Interviewer: The target is a Streptomyces response regulator transcription factor, possibly just one domain: MTTLPPARYGTPLTGRELQILVRIAQGRTYAQIAADLGLSTASVCTHVRRLLAKLGARDRAHAVGIGMRTGLIGSHAVIRPGRRWLA

The starting antibody Fv, numbered sequentially along each chain: VH: QVQLVQSGAEVKKPGASVKVSCKASGYTFTGDDINWVRQAPGQGLEWMGWIDPEDGNTNYAQKVQGRVTMTADTSTSTAYMDLRSLRSDDTAVYYCARMLIAASSGNYDEKDVWGQGTTVTVSS VL: DIVMTQTPLSLSVTPGQPASISCKSSQSLLLLGNPVLLYWYLQKPGQPPQLLIYEASNRFSGVPDRFSGSGSGTDFTLKISRVEAEDVGIYYCMQNDKSPYTFGQGTKVEIK

Backbone model:
């Protein structure tokens, strides 16, 4: 068990938290997410509590809504013109 | 900007161990997993596992379970992969990578970055 | 484990002509029509892999628009509308839908 500092509203999601949020948006249960990512269900619960706090979300549905509106999840990828492809 | 810089090439004998380092810069080290991927000569890519530098959790591929330890030192922003009981079929280039997980708005264009690779040769 | 199977394994293309690479997963990667966690990488000679396409169909930053990805479920396709000399290398599909993350065998693309 790690003793992480409390998650604060406005702190960016970690990559792990984002992986979990994507799978919540896909309708997966915590048990499915745990199996998919090689985590325990307790770990998934901990990450969900942290991402809710960071997003200021009341629950998972609210977090998905925030994620979609702010572009954290979904198909709203931003392709910036002028970025060079590696030769 | 975002870089992953790996330690130099290693030559080892069967039964030895190797520890490859991966120093991260240009982003918040604890914000993403570090993945390790290897590639034997002339072969495809094989995922070995990841470490979450925030809490030290790991997930290893079954084929290396029991022989690999992945660690992260947040004070130096460096990830390590330690592979023990080396065999000749562990000869490969070992990559560390920060992999893009899901689309996000903003500055995502530096969220998939690979180290330069570390060649490990295991020969008697 | 989800097995990713690419076809063809080798492709020789006249410059300026299209190319198409298939990737099939042993399990469906699509749930409820949300983001498909299927990725395409290019490994140019002597370089580490670099991301081309994420979530089946989105071009990564700086990737030319001649690259496109499509597909869902178990069947995915990478297309190059006009192959150029700089596109030479080995193309891999990869899934991170379930641990362990798995790559296809690779498709070597050459200019003839």
């Amino acid at each position: 068990m790690t003793t992480l500092p409390p998650a604060r509203y406005g702190t960016p999601l970690t990559g792990r938290e984002l992986q979990i949020l994507v799978r919540i948006a896909q309708g997966r249960t915590y048990a499915q997410i745990a199996a998919d990512l090689g985590l325990s269900t307790a770990s998934v619960c901990t990450h969900v509590r942290r991402l809710l706090a960071k997003l200021g979300a009341r629950d998972r549905a609210h977090a998905v809504g925030i994620g979609m509106r702010t572009g954290l999840i979904g198909s709203h990828a931003v392709i910036r013109p002028g970025r060079r492809w590696l030769a | 900007q975002v870089q992953l810089v790996q330690s130099g090439a290693e030559v080892k004998k069967p039964g030895a161990s190797v520890k490859v380092s991966c120093k991260a810069s240009g982003y918040t080290f604890t914000g993403d997993d570090i993945n390790w991927v290897r590639q034997a000569p002339g072969q495809g890519l094989e995922w070995m596992g990841w470490i979450d530098p925030e809490d030290g959790n790991t997930n290893y591929a079954q084929k290396v379970q029991g022989r690999v330890t992945m660690t992260a030192d947040t004070s130096t922003s460096t990830a390590y992969m330690d592979l023990r009981s080396l065999r000749s079929d562990d000869t490969a280039v070992y990559y560390c990578a920060r992999m893009l997980i899901a689309a996000s708005s903003g500055n995502y264009d530096e969220k998939d970055v690979w180290g330069q690779g570390t060649t490990v040769t295991v020969s008697s | 484990d989800i097995v990713m199977t690419q076809t063809p394994l080798s492709l020789s293309v006249t410059p300026g002509q299209p190319a198409s690479i298939s990737c099939k997963s042993s399990q469906s990667l699509l749930l409820l029509g949300n983001p498909v966690l299927l990725y395409w990488y290019l490994q140019k000679p002597g370089q580490p892999p670099q991301l081309l396409i994420y979530e089946a169909s989105n071009r990564f930053s700086g990737v030319p628009d001649r690259f496109s990805g499509s597909g869902s479920g178990t069947d995915f396709t990478l297309k190059i509308s006009r192959v150029e000399a700089e596109d030479v290398g080995i193309y891999y599909c990869m899934q991170n839908d379930k641990s362990p993350y798995t790559f296809g065998q690779g498709t070597k693309v050459e200019i003839k």

Designer: Every structure and binding outcome here is computed, and none is measured.

Interviewer: Would heavy-chain S105A + Y108E be predicted to bind better or worse than the starting template?

Designer: Worse, with no reliable pose. Ser105 bonds to target Gly71 through backbone, which alanine could also do, and Tyr108 has no steady contact, so the contacts don't explain it.

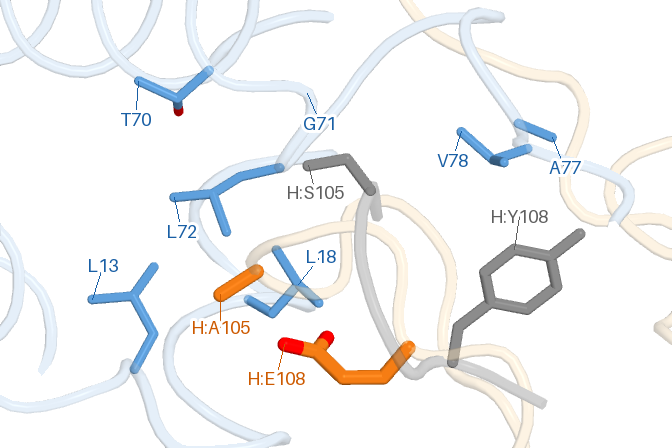
Heavy-chain S105A + Y108E on the earlier pose near target Gly71 and Leu72, with old side chains gray, new orange and target residues blue. Only one of the repeated predictions is pictured each time, with dashes for its possible hydrogen bonds; the text counts only contacts that most of the models share.

Interviewer: Would heavy-chain I101N + light-chain P35Q leave predicted binding unaffected?

Designer: No, it rises sharply, making this the template. In CDR-H3, Ile101 packs against target Gly15 and Gln19, whereas Asn101 adds a hydrogen bond to Gln19. In CDR-L1, Pro35's backbone bond to target Gln26 gives way to Gln35 bonding with Gly74's backbone. The pose shifts, bringing light-chain Leu32 onto target Ala25 and heavy-chain Ala102 off Leu18. Both amides find polar partners, so either may help.

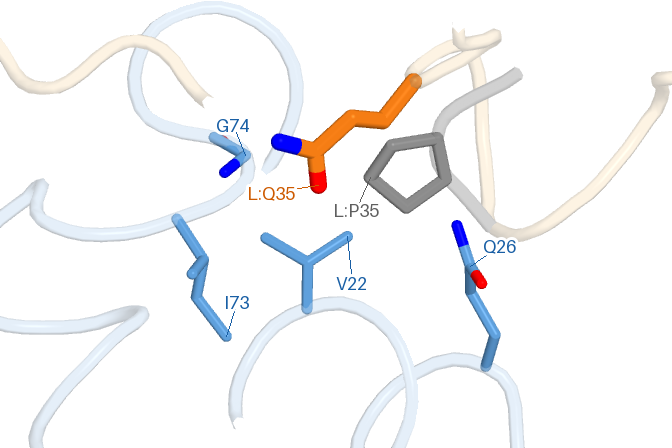
Light-chain P35Q with target Val22, Gln26 and Gly74.

Interviewer: Up, down or flat: predicted binding after heavy-chain N57S + light-chain D97N + Y101F?

Designer: Far down, with no dependable pose. Asn57 only grazes the target, but Asp97 forms a salt bridge with target Arg28, and Tyr101 hydrogen-bonds to Gln19. Removing that charge and hydroxyl plausibly costs both interactions.

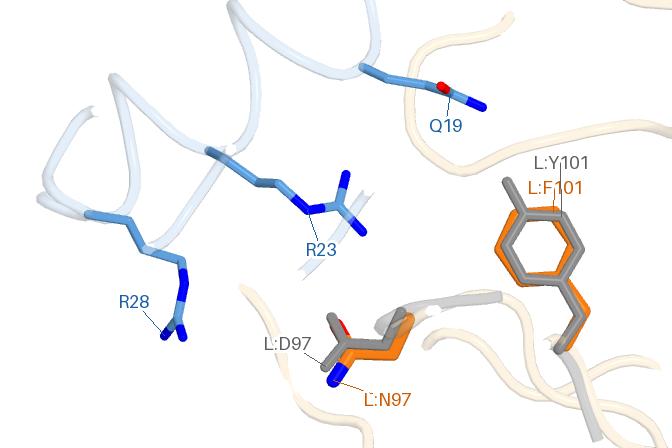
Light-chain D97N + Y101F with target Gln19, Arg23 and Arg28.

Interviewer: Is heavy-chain D33F + N59S expected to beat the template or trail it?

Designer: It trails badly, and its placement is uncertain. Asn59 brushes target Leu37 and Gly38, while Asp33 pairs with Arg16. Phenylalanine cannot make that salt bridge, the likelier cause.

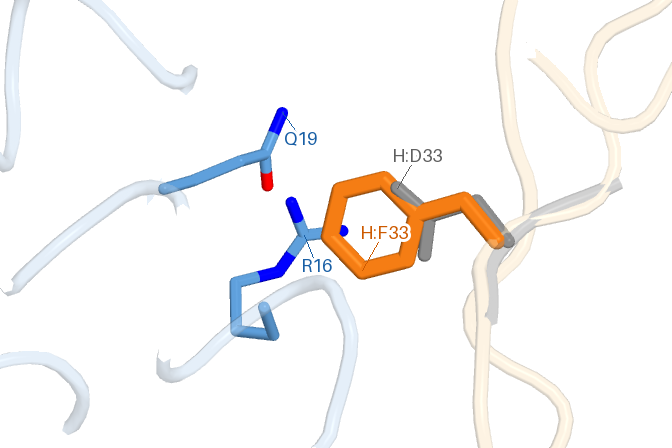
Heavy-chain D33F on the earlier pose, beside target Arg16 and Gln19.

Interviewer: Does modelled binding stay the same with heavy-chain S105D + light-chain L32D?

Designer: No, it falls steeply, leaving no trustworthy pose. Ser105 hardly touches the target now, but Leu32 rests on target Ala25 and Gln26. Putting a charge into that packing contact may be costly.

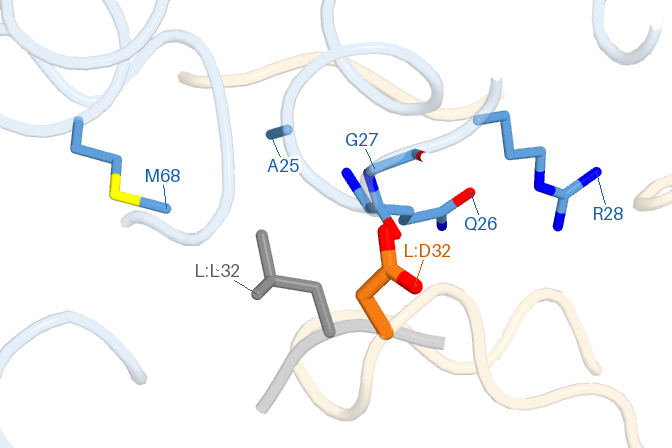
Light-chain L32D on the earlier pose, near target Ala25 and Gln26.

Interviewer: Which way does the prediction go for heavy-chain G31L + D52R + light-chain S99H?

Designer: Far down, without a clear pose. Gly31 and Ser99 make backbone bonds to target Gly15 and Asp36 respectively, and bulkier residues might disturb them. Arg52 would also put positive charge near target Arg16.

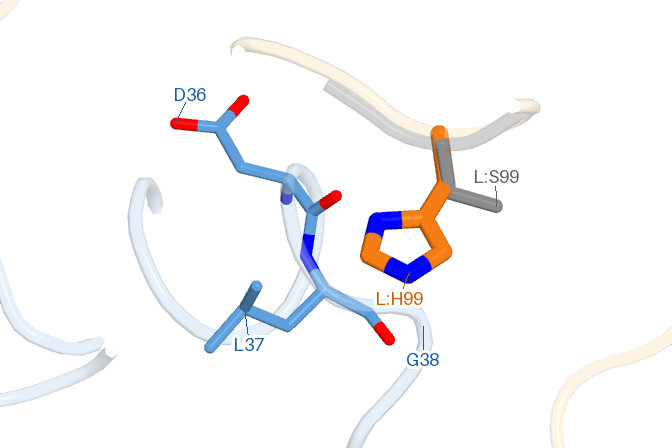
Light-chain S99H on the earlier pose, beside target Asp36 and Leu37.

Interviewer: Better or worse in the models: heavy-chain S104L + K111M + light-chain S99Q?

Designer: Much worse, with no settled pose. Ser104 skims target Gly71 and Leu72, Lys111 has no steady partner, and Ser99 holds Asp36's backbone. Larger residues at 104 or 99 might fit poorly, but the cause is unclear.

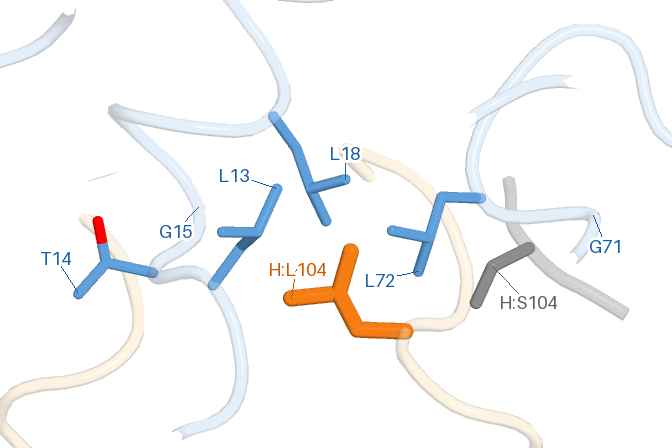
Heavy-chain S104L on the earlier pose, near target Gly71 and Leu72.

Interviewer: Is it true that light-chain L32Q + S99E would leave predicted binding unaffected?

Designer: No, it drops heavily, and no reliable pose emerges. Glutamine makes Leu32's packing site polar, while Glu99 would bring negative charge near target Asp36. Either could be responsible.

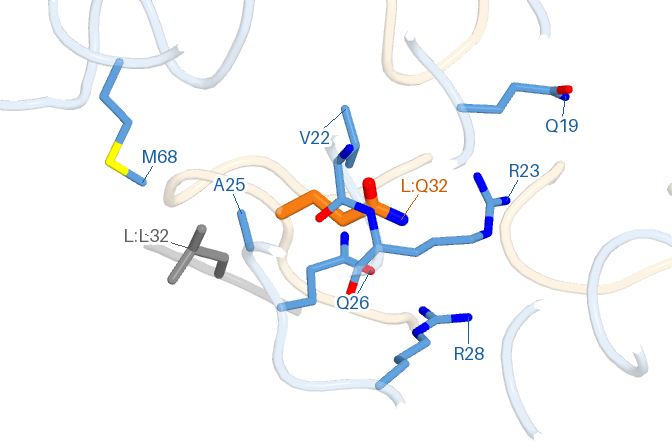
Light-chain L32Q on the earlier pose, near target Ala25 and Gln26.

Interviewer: Up, down or flat for predicted binding with heavy-chain N101F + light-chain D97T?

Designer: Sharply down, with the placement unresolved. Phenylalanine cannot replace Asn101's hydrogen bond to target Gln19, and threonine cannot replace Asp97's salt bridge to Arg28. Both losses could matter.

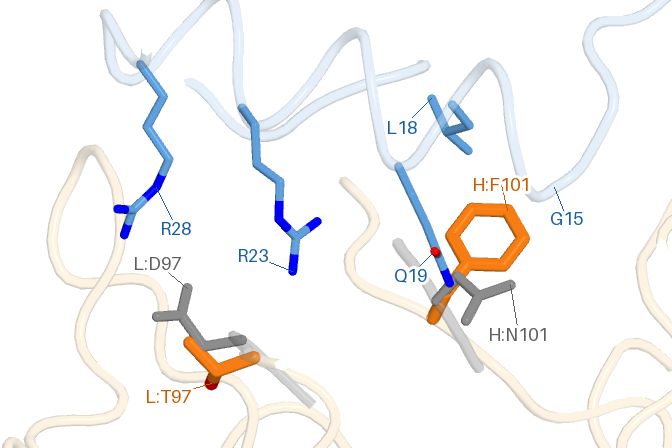
Heavy-chain N101F + light-chain D97T with target Gln19, Arg23 and Arg28.

Interviewer: Should we expect stronger or weaker binding from light-chain N96D + K98Y?

Designer: Far weaker, with no dependable pose. In CDR-L3, Asn96's backbone bonds to target Arg23, and Lys98 lies against Asp36. Together the edits make the loop more negative, which may suit Asp36 poorly.

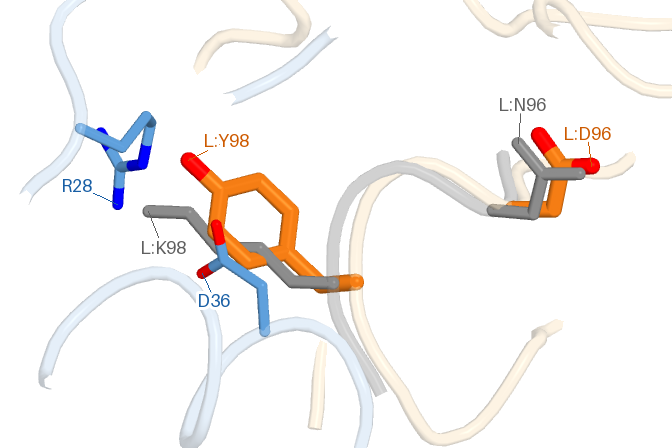
Light-chain N96D + K98Y with target Arg28 and Asp36.

Interviewer: Is predicted binding unchanged by light-chain N58K + S99V?

Designer: No, it rises, and this mutant becomes the template. Val99 keeps serine's backbone bond to target Asp36 and adds packing on Leu37, a natural partner for a small hydrophobic residue. Lys58 loses asparagine's faint contact with His76. The pose shifts, returning heavy-chain Ala102 to target Leu18. Valine looks the likelier contributor, though it isn't tested alone.

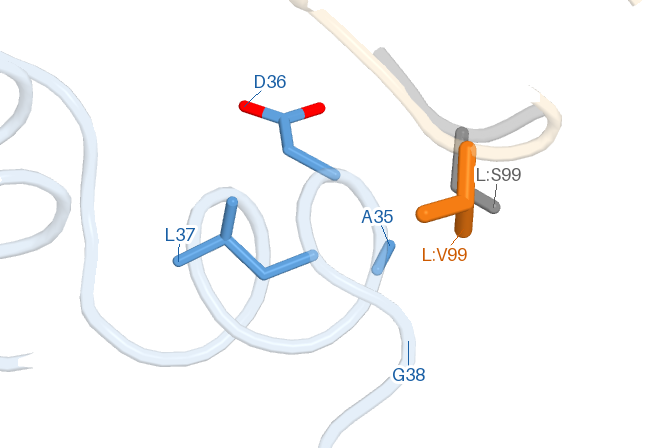
Light-chain S99V with target Asp36 and Leu37.

Interviewer: Where does modelled binding go after heavy-chain D32L + Y108G + light-chain V99A?

Designer: Far down, with no clear pose. Asp32 grazes target Gly15, and Tyr108 grazes Leu18 and Leu72. Alanine probably offers Leu37 less packing than valine, and Gly108 may loosen CDR-H3.

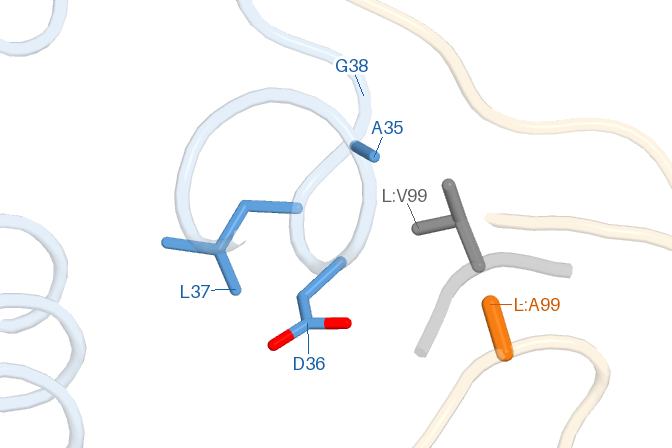
Light-chain V99A with target Asp36 and Leu37.

Interviewer: Would heavy-chain N57Y + A102F + light-chain V99E be predicted to bind better or worse?

Designer: Much worse, and its placement is uncertain. Asn57's contacts are faint, Ala102 touches target Leu18, and Val99 covers Leu37. Glutamate beside Asp36 is suspect again, but the two new aromatic rings can't be judged separately.

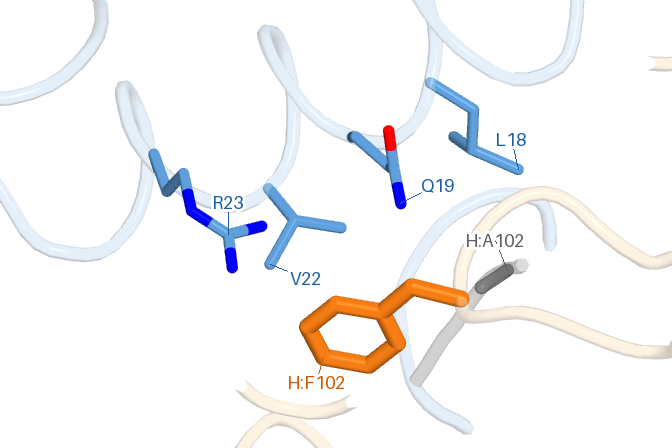
Heavy-chain A102F with target Leu18 and Val22.

Interviewer: Would heavy-chain N107Y + light-chain Q35P leave expected binding where it is?

Designer: No, it drops. Position 107 has no steady contact either way. Gln35 now packs on target Val22; proline keeps that and regains its backbone bond to Gln26 as the pose shifts. These contacts don't explain the decline.

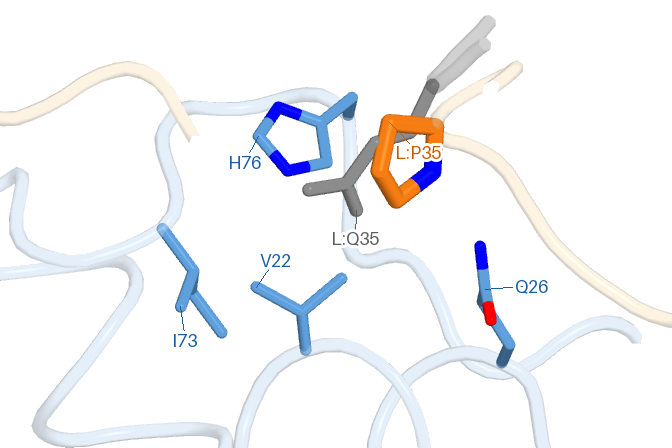
Light-chain Q35P with target Val22 and Gln26.

Interviewer: Up, down or flat: the prediction for heavy-chain D32N + D33M?

Designer: Steeply down, without a trustworthy pose. Asp32 only brushes target Gly15, but Asp33 pairs with Arg16. Both mutants that remove this salt bridge fare badly, suggesting the charge matters, though each carries another edit.

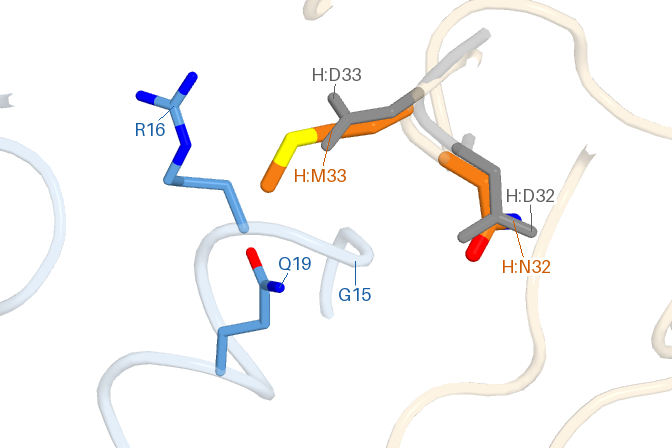
Heavy-chain D32N + D33M with target Gly15 and Arg16.

Interviewer: Is heavy-chain A102Y + G106E + light-chain V36Y predicted to bind better or worse than the template?

Designer: Better, so it becomes the template. Where Ala102 reaches only target Leu18, tyrosine packs on Leu18, Val22 and Ile73 and hydrogen-bonds to Gly74's backbone. A ring with a polar tip seems suited to this hydrophobic patch and its polar edge. Positions 106 and 36 make no steady contact before or after, but could act indirectly. As the pose shifts, light-chain Leu31 gains contacts with target Arg23 and Gln26, and Leu32 with Val22, while heavy-chain Asn101 leaves Gly15.

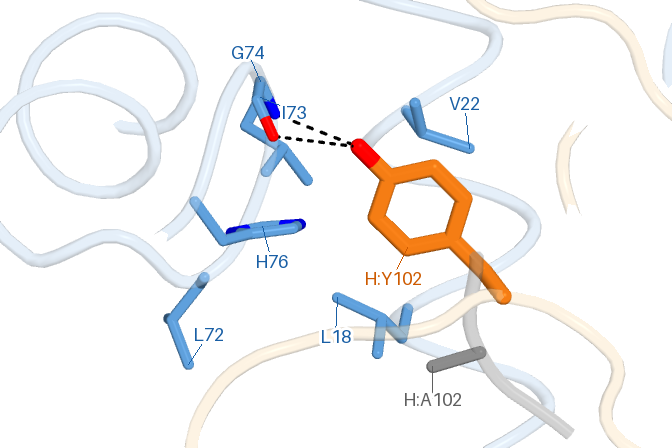
Heavy-chain A102Y with target Leu18, Val22, Ile73 and Gly74.

Interviewer: Does predicted binding hold steady with heavy-chain D32G + S104D + light-chain S61N?

Designer: No, it falls sharply. Ser104 hydrogen-bonds to target Leu72's backbone, whereas Asp104 merely grazes His76. Aspartate lacks serine's hydroxyl donor, which may explain this. Positions 32 and 61 lose faint contacts, and although the shifted pose lets heavy-chain Asn101 bond to target Gln19, that doesn't compensate.

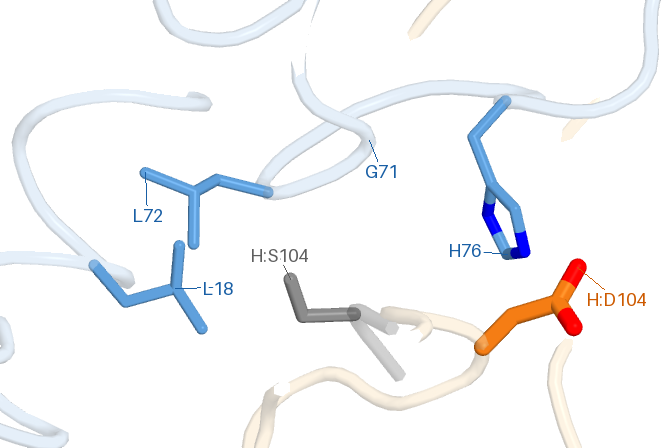
Heavy-chain S104D with target Leu72 and His76.

Interviewer: Which design comes out best?

Designer: The one carrying heavy-chain I101N + A102Y + G106E and light-chain P35Q + V36Y + N58K + S99V. Its predicted binding is far better than the start's, and its modelled interface is confident: VH: QVQLVQSGAEVKKPGASVKVSCKASGYTFTGDDINWVRQAPGQGLEWMGWIDPEDGNTNYAQKVQGRVTMTADTSTSTAYMDLRSLRSDDTAVYYCARMLNYASSENYDEKDVWGQGTTVTVSS VL: DIVMTQTPLSLSVTPGQPASISCKSSQSLLLLGNQYLLYWYLQKPGQPPQLLIYEASKRFSGVPDRFSGSGSGTDFTLKISRVEAEDVGIYYCMQNDKVPYTFGQGTKVEIK

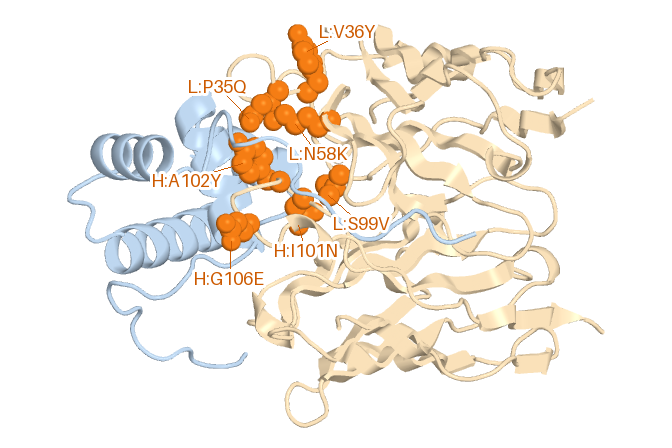
The final complex, with the target pale blue, the binder pale orange and changed side chains as orange spheres.

Interviewer: What does this target want from a binder?

Designer: The predictions favor acidic side chains facing its arginines: heavy-chain Asp33 and Asp52 at Arg16, heavy-chain Asp109 at Arg80, and light-chain Asp97 at Arg23 and Arg28.

They favor hydrophobic cover around target Leu18, Val22 and Ile73, shared by heavy-chain Tyr102 and light-chain Leu31 and Leu32, plus compact light-chain Val99 against Leu37. Heavy-chain Trp50 packs on target Arg16 and Leu39, and the light-chain framework on Trp85, though neither contact is probed by an edit.

Neutral polar groups suit the edges: heavy-chain Asn101 by target Gln19, heavy-chain Ser104 at Leu72's backbone, and light-chain Gln35 at Gly74's.

The predictions argue against removing the charge at heavy-chain 33 or light-chain 97, making light-chain 32 polar, or placing a long polar or acidic residue at light-chain 99. Every mutant combines edits, so these preferences for single positions remain inferences.